# Nanobody edits against a DUF2093 domain-containing protein

Target sequence: MNRFEGSGNREAKIRYLDGDFQIVLPGSHVTCATSGKLIPLDELRYWSVARQEPYADAEASFEGDKRAGILPNQRR

Starting nanobody, numbered sequentially along the chain: QVQLVEYGGGSVQAGGYLRLSCVASGSTSSIDIMGWYRQAPGKERELVASISSGGSTNYADSVKGRFTISRDNAKNTVYLQMNSLKPEDTAVYYCAAHSSYPGSTPYWGQGTQVTVSS

Predicted structure:
Amino acid sequence: MNRFEGSGNREAKIRYLDGDFQIVLPGSHVTCATSGKLIPLDELRYWSVARQEPYADAEASFEGDKRAGILPNQRR
Amino acid sequence: QVQLVEYGGGSVQAGGYLRLSCVASGSTSSIDIMGWYRQAPGKERELVASISSGGSTNYADSVKGRFTISRDNAKNTVYLQMNSLKPEDTAVYYCAAHSSYPGSTPYWGQGTQVTVSS
Repeated sequence: MNRFEGSGNREAKIRYLDGDFQIVLPGSHVTCATSGKLIPLDELRYWSVARQEPYADAEASFEGDKRAGILPNQRR
Repeated sequence: QVQLVEYGGGSVQAGGYLRLSCVASGSTSSIDIMGWYRQAPGKERELVASISSGGSTNYADSVKGRFTISRDNAKNTVYLQMNSLKPEDTAVYYCAAHSSYPGSTPYWGQGTQVTVSS
């Protein structure tokens, strides 16, 4: 017998949308795509819809763009 | 829809100073974080400094004590005062901004060259 009493941290499966996200599989957190930090769902505010990637903070989001080669932003 | 335009880049001798500015225009009311990244030839782009709308700052270790970021929220402008410049600071400096709107993507400027000669 091991220590499965109560859930351990269970990663959610999320579909990321513009302005919102949908829980596909329930969980307590997601993993930041660029820093690896765990992000509780109630603190999740940064993500890329195009890459379907969550980020822990604005700096992690900037890093996501850097890794994807997005530079520089063009005028509209 | 936000456009970022950098000003103030140029060439200076080591020990000198420059002041960069970046003006945001367009739909700027939701911008929470502004800042500066830089990329030297052959190196990865790295954070230099960032500042929130509330004034909280973050600096790379390599620039602490020499660079100061500041922000004028009324003008949607971020500044980078760069003192005691070293040849290692030579890079293209990019303005960056992030909206507080959930799921938004970052905005990036076109970049401005800073060259520090010994």

All structures and outcomes here are computational predictions, and none comes from an assay.

## Asparagine 58 to threonine, alanine 96 to valine

The modelled interaction gets stronger with these two edits, and the mutant becomes the baseline. In CDR2, Asn58 only grazes target Glu59, whereas Thr58 hydrogen-bonds to it. In CDR3, Val96 keeps alanine's contact with target Phe62 and offers that ring more nonpolar surface. Framework Tyr37 also gains a hydrogen bond to target Glu63. Neither edit can be credited alone.

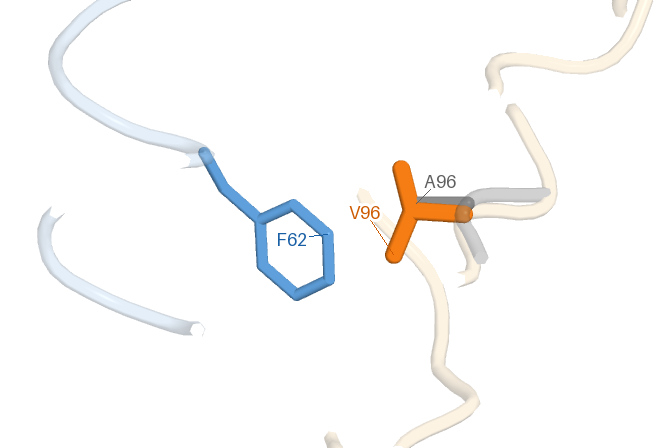
Alanine 96 to valine beside target Phe62, with the old side chain gray, the new one orange and the target blue. These views use one predicted model apiece and draw its polar contacts as dashes; the text follows the consensus of the predictions, so the two can differ.

## Aspartate 32 to asparagine

This CDR1 edit makes the predicted interaction much weaker. Asp32 hydrogen-bonds to target Tyr46, while the mutant has no reliable binding pose. Asparagine is similar in size but neutral, which suggests that the charged carboxylate matters.

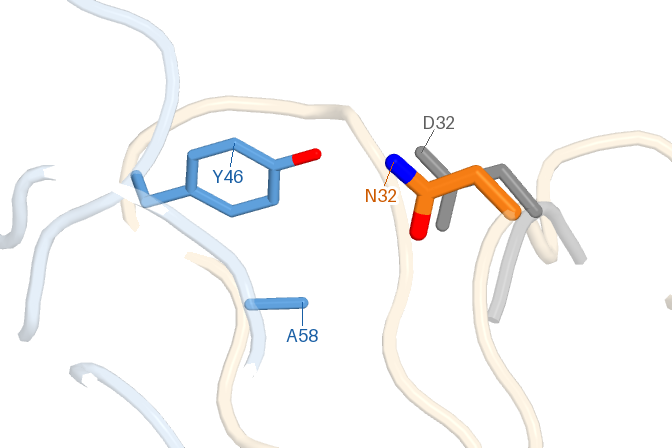
Aspartate 32 to asparagine, overlaid on the baseline pose near target Tyr46 and Ala58.

## Proline 102 to glutamine

The modelled interaction weakens sharply. Pro102 in CDR3 rests against target Trp47 and forms a backbone hydrogen bond with target Gly19. The mutant cannot be placed confidently, perhaps because flexible glutamine neither holds the loop's shape nor suits the aromatic ring as well.

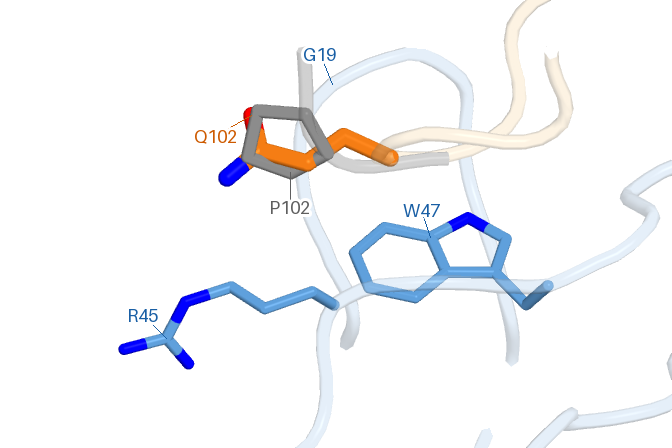
Proline 102 to glutamine near target Gly19, Arg45 and Trp47.

## Serine 104 to threonine, proline 106 to aspartate

Together, these CDR3 edits give a far weaker predicted interaction. In the baseline, Ser104 just brushes target Trp47, and Pro106 lies against Ser61, Phe62 and Asp65 of a target helix. The mutant's pose is uncertain. Repulsion between binder Asp106 and target Asp65 is plausible, but threonine may also contribute.

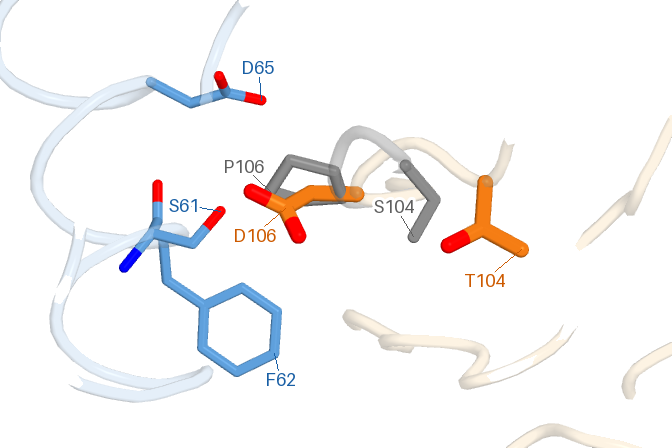
Both edits, at positions 104 and 106, overlaid on the baseline pose near target Ser61, Phe62 and Asp65.

## Proline 106 to tyrosine

Predicted binding is much weaker with tyrosine. Proline's compact fit against target Ser61, Phe62 and Asp65 gives way to an unreliable pose. Tyrosine adds no charge, so excess bulk or lost backbone rigidity is a likelier cause.

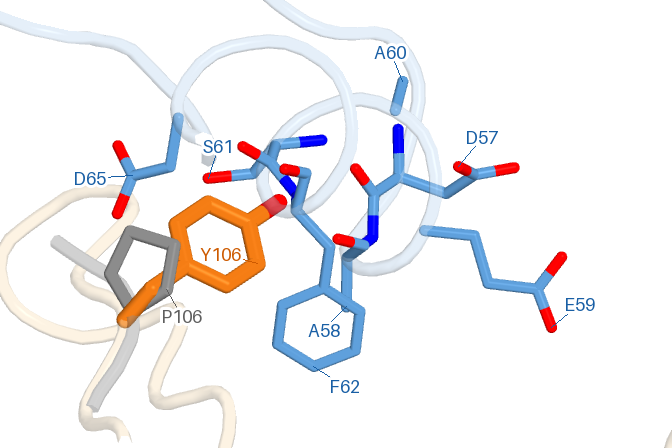
Proline 106 to tyrosine, overlaid on the baseline pose near target Ala58, Ser61, Phe62 and Asp65.

## Serine 50 to glutamate, tyrosine 101 to leucine

This mutant's modelled interaction is far weaker. Ser50 in CDR2 normally hydrogen-bonds to target Glu59, and Tyr101 in CDR3 covers target Gly19. No dependable pose remains. Glutamate could repel target Glu59, and leucine lacks a flat ring to lay over glycine, but the two effects cannot be separated.

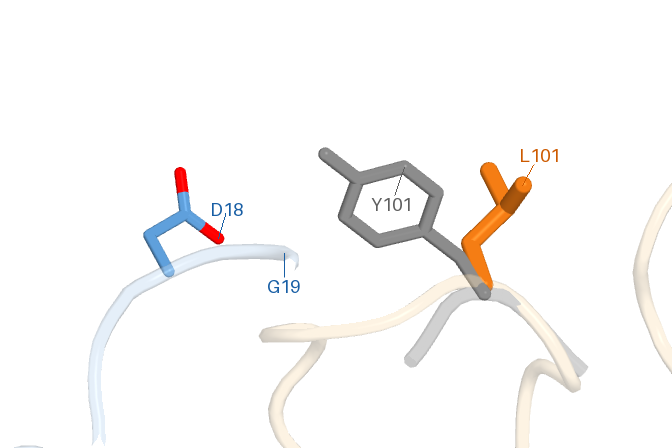
Tyrosine 101 to leucine, overlaid on the baseline pose near target Asp18 and Gly19.

## Aspartate 32 to serine, histidine 98 to glutamate

The pair greatly weakens the predicted interaction. Baseline Asp32 bonds to target Tyr46, while His98 in CDR3 nestles among target Tyr46, Ala58, Ser61 and Phe62 and hydrogen-bonds to that serine. The mutant alters both neighbours of target Tyr46 and has no clear pose, so either edit could be responsible.

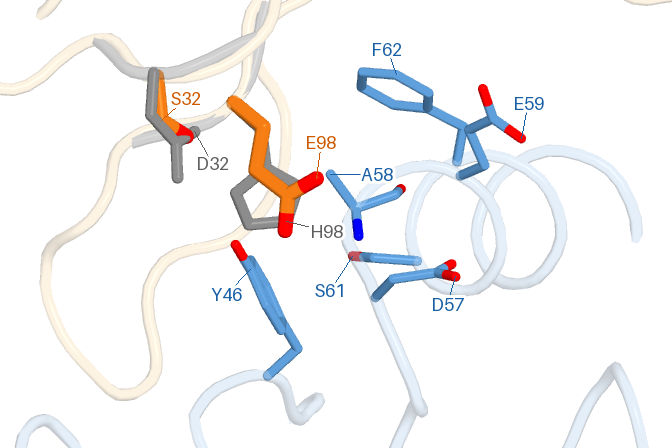
Both edits, at positions 32 and 98, overlaid on the baseline pose near target Tyr46, Ala58, Ser61 and Phe62.

## Proline 102 to arginine, proline 106 to aspartate

Modelled binding again becomes much weaker. Pro102 meets target Gly19 and Trp47, and Pro106 meets the target helix, but their replacements yield no trustworthy pose. Losing both prolines may loosen CDR3, and it also introduces charges where nonpolar rings sat.

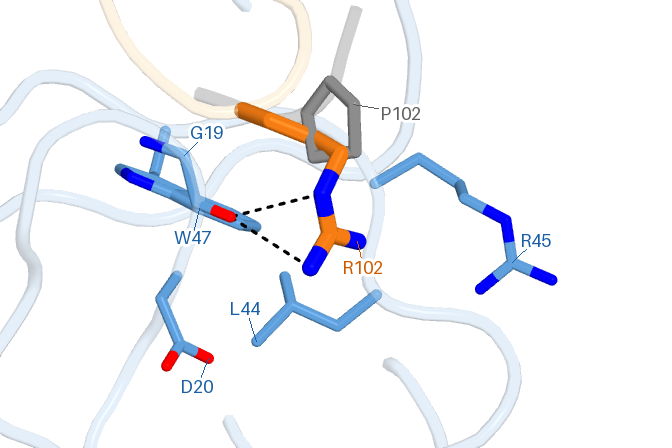
Proline 102 to arginine near target Gly19, Arg45 and Trp47.

## Histidine 98 to glutamate

Even alone, this edit makes the modelled interaction far weaker. The mutant cannot be placed with confidence. Glutamate probably fails to reproduce the ring's fit between target Tyr46 and Phe62, and its charge may be costly in that partly nonpolar site.

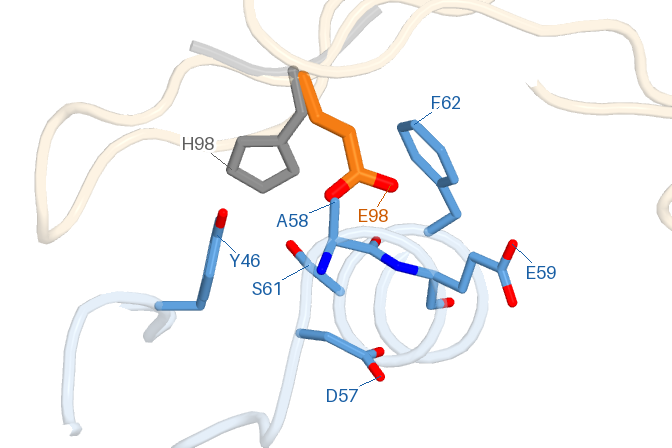
Histidine 98 to glutamate, overlaid on the baseline pose near target Tyr46, Ala58, Ser61 and Phe62.

## Threonine 105 to alanine

The predicted interaction gets stronger, and Ala105 joins the baseline. Neither residue makes a persistent target contact from this CDR3 position, so the contacts do not explain the gain.

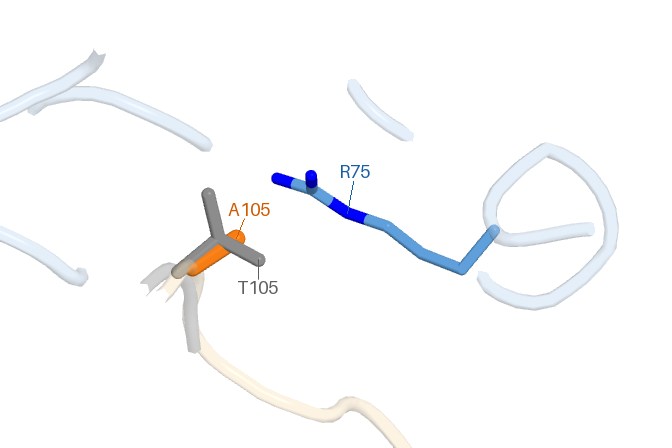
Threonine 105 to alanine, shown with target Arg75.

## Glycine 103 to isoleucine

A large drop in predicted binding follows this edit. Gly103 in CDR3 forms a backbone hydrogen bond with target Arg45, whereas the mutant's pose is unresolved. A branched side chain may obstruct that close approach or disfavor a backbone shape open to glycine.

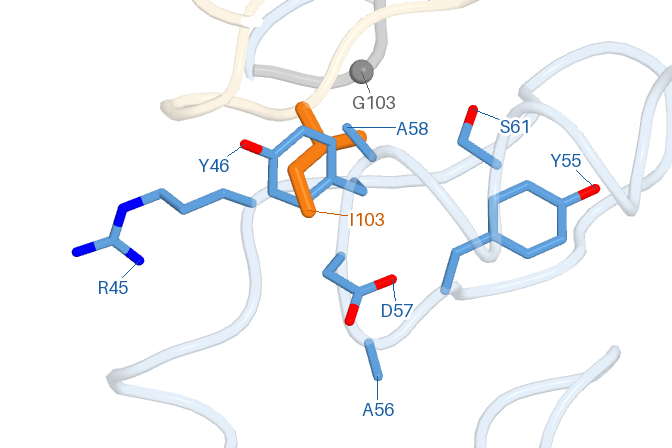
Glycine 103 to isoleucine, overlaid on the baseline pose near target Arg45, Tyr46 and Ser61.

## Serine 104 to arginine, alanine 105 to serine

With both edits, the modelled interaction is much weaker. Ser104's light contact with target Trp47 becomes an equally marginal one between Arg104 and target Asp18. Ser105, like alanine, has no lasting target contact. These small differences do not account for the loss.

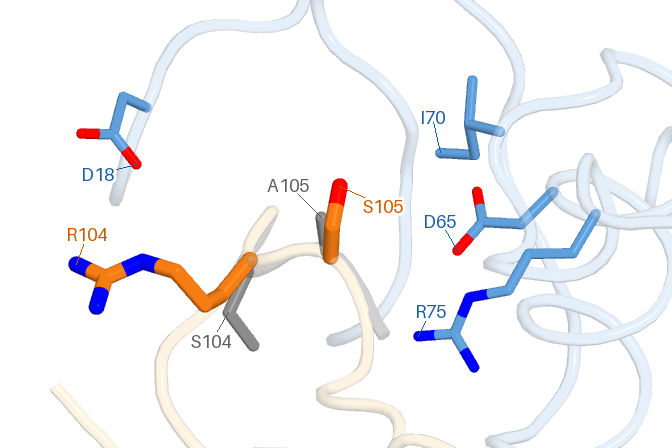
Serine 104 to arginine and alanine 105 to serine, shown with target Asp18, Asp65, Ile70 and Arg75.

## Histidine 98 to tryptophan

Tryptophan leaves the predicted interaction far weaker. His98 fits among target Tyr46, Ala58 and Phe62 and bonds to target Ser61, but Trp98 gives no convincing pose. Since glutamate also fares poorly, the site appears to need histidine's combination of a small ring and hydrogen bonding.

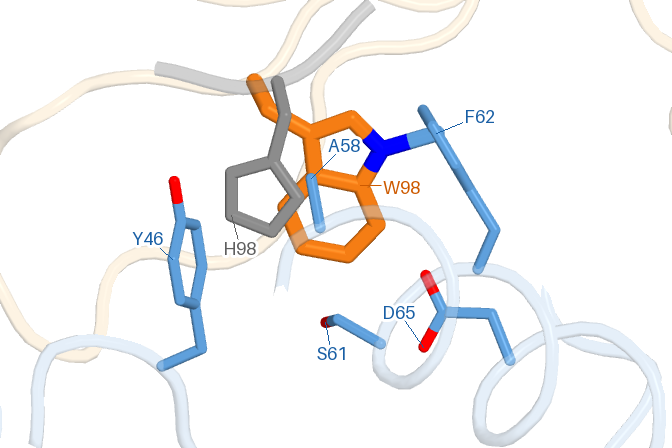
Histidine 98 to tryptophan near target Tyr46, Ala58, Ser61 and Phe62.

## Isoleucine 33 to valine

This edit strengthens the modelled interaction and is carried into the baseline. Val33 in CDR1 keeps isoleucine's contacts with target Ala58 and Phe62, and binder Ser50 now also packs against target Glu59. Removing one methyl group may let the helix settle closer.

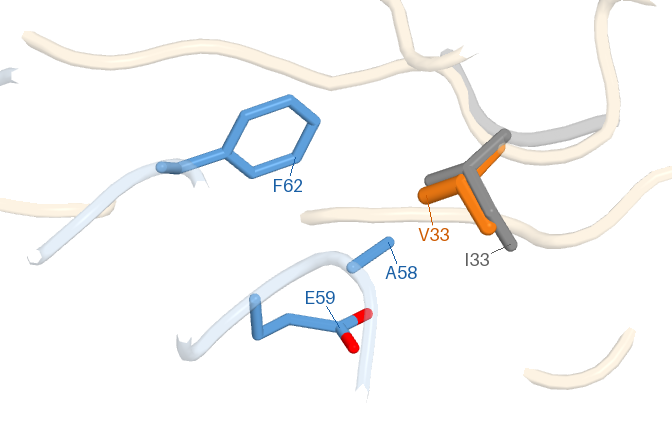
Isoleucine 33 to valine near target Ala58, Glu59 and Phe62.

## Aspartate 32 to serine

Serine alone makes the predicted interaction much weaker. Where Asp32 bonds to target Tyr46, Ser32 leaves the pose in doubt. Both neutral replacements fare poorly, supporting a need for the carboxylate.

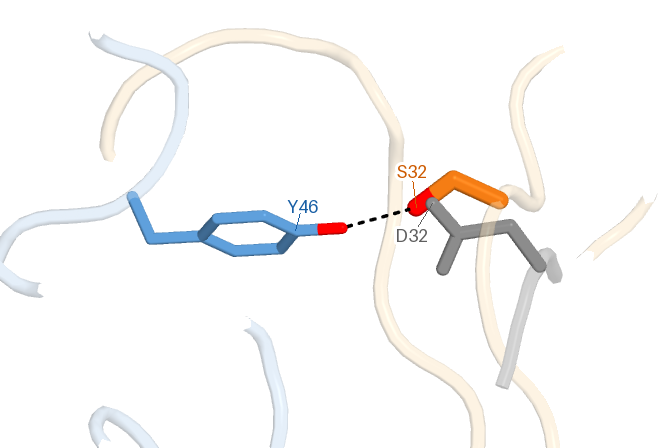
Aspartate 32 to serine near target Tyr46.

## Proline 106 to lysine

The modelled interaction is far weaker with lysine. Although it could in principle pair with target Asp65, no credible pose replaces proline's packing on the helix. Acidic, aromatic and basic replacements all appear in much weaker mutants, suggesting that proline's shape matters more than charge.

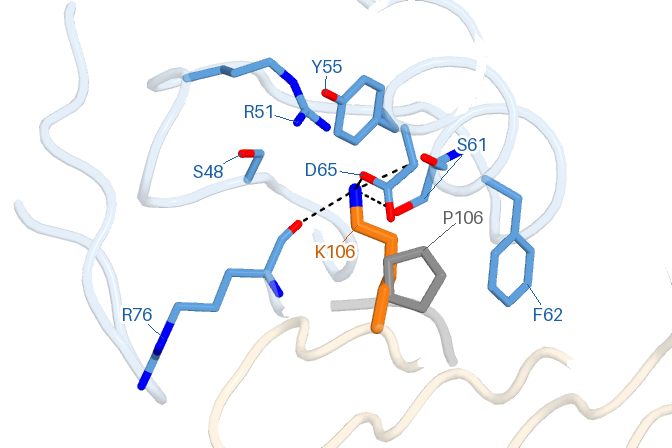
Proline 106 to lysine near target Ser61, Phe62 and Asp65.

## The final design

The best design carries four edits: isoleucine 33 to valine, asparagine 58 to threonine, alanine 96 to valine and threonine 105 to alanine. Its predicted interaction is far stronger than the starting nanobody's, and its interface is modelled confidently.

Final sequence: QVQLVEYGGGSVQAGGYLRLSCVASGSTSSIDVMGWYRQAPGKERELVASISSGGSTTYADSVKGRFTISRDNAKNTVYLQMNSLKPEDTAVYYCVAHSSYPGSAPYWGQGTQVTVSS

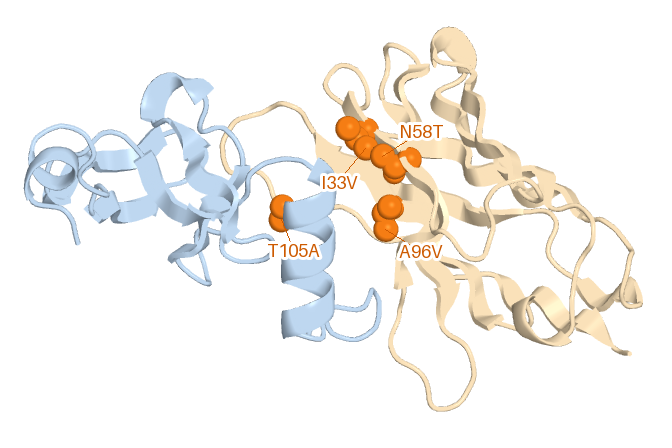
The final complex, with the target pale blue, the binder pale orange and the edited side chains as orange spheres.

## What the predictions favor

The interface centers on target Phe62, surrounded by binder Val33, Tyr37, Val96, His98, Pro106 and Trp108. The predictions favor compact nonpolar side chains at 33 and 96, although Val96 is tested only with Thr58, whose hydrogen bond is absent from the final interface.

They also favor a carboxylate at binder position 32 for target Tyr46, histidine at 98 for target Ser61, proline at 102 and 106, and alanine at 105. Binder Pro102 and Gly103 make backbone bonds to target Gly19 and Arg45, and glycine's small size appears important.

Ser50 and Tyr101, changed only together, are best retained. The untested framework contacts also carry the modelled interface: binder Tyr37 bonds to target Glu63, binder Glu44 and Arg45 engage target Lys66, and binder Trp108 bonds to target Asp65.

The changes to avoid, on these predictions, are neutralizing Asp32, replacing either CDR3 proline, and adding bulk or charge at the tight CDR3 contacts.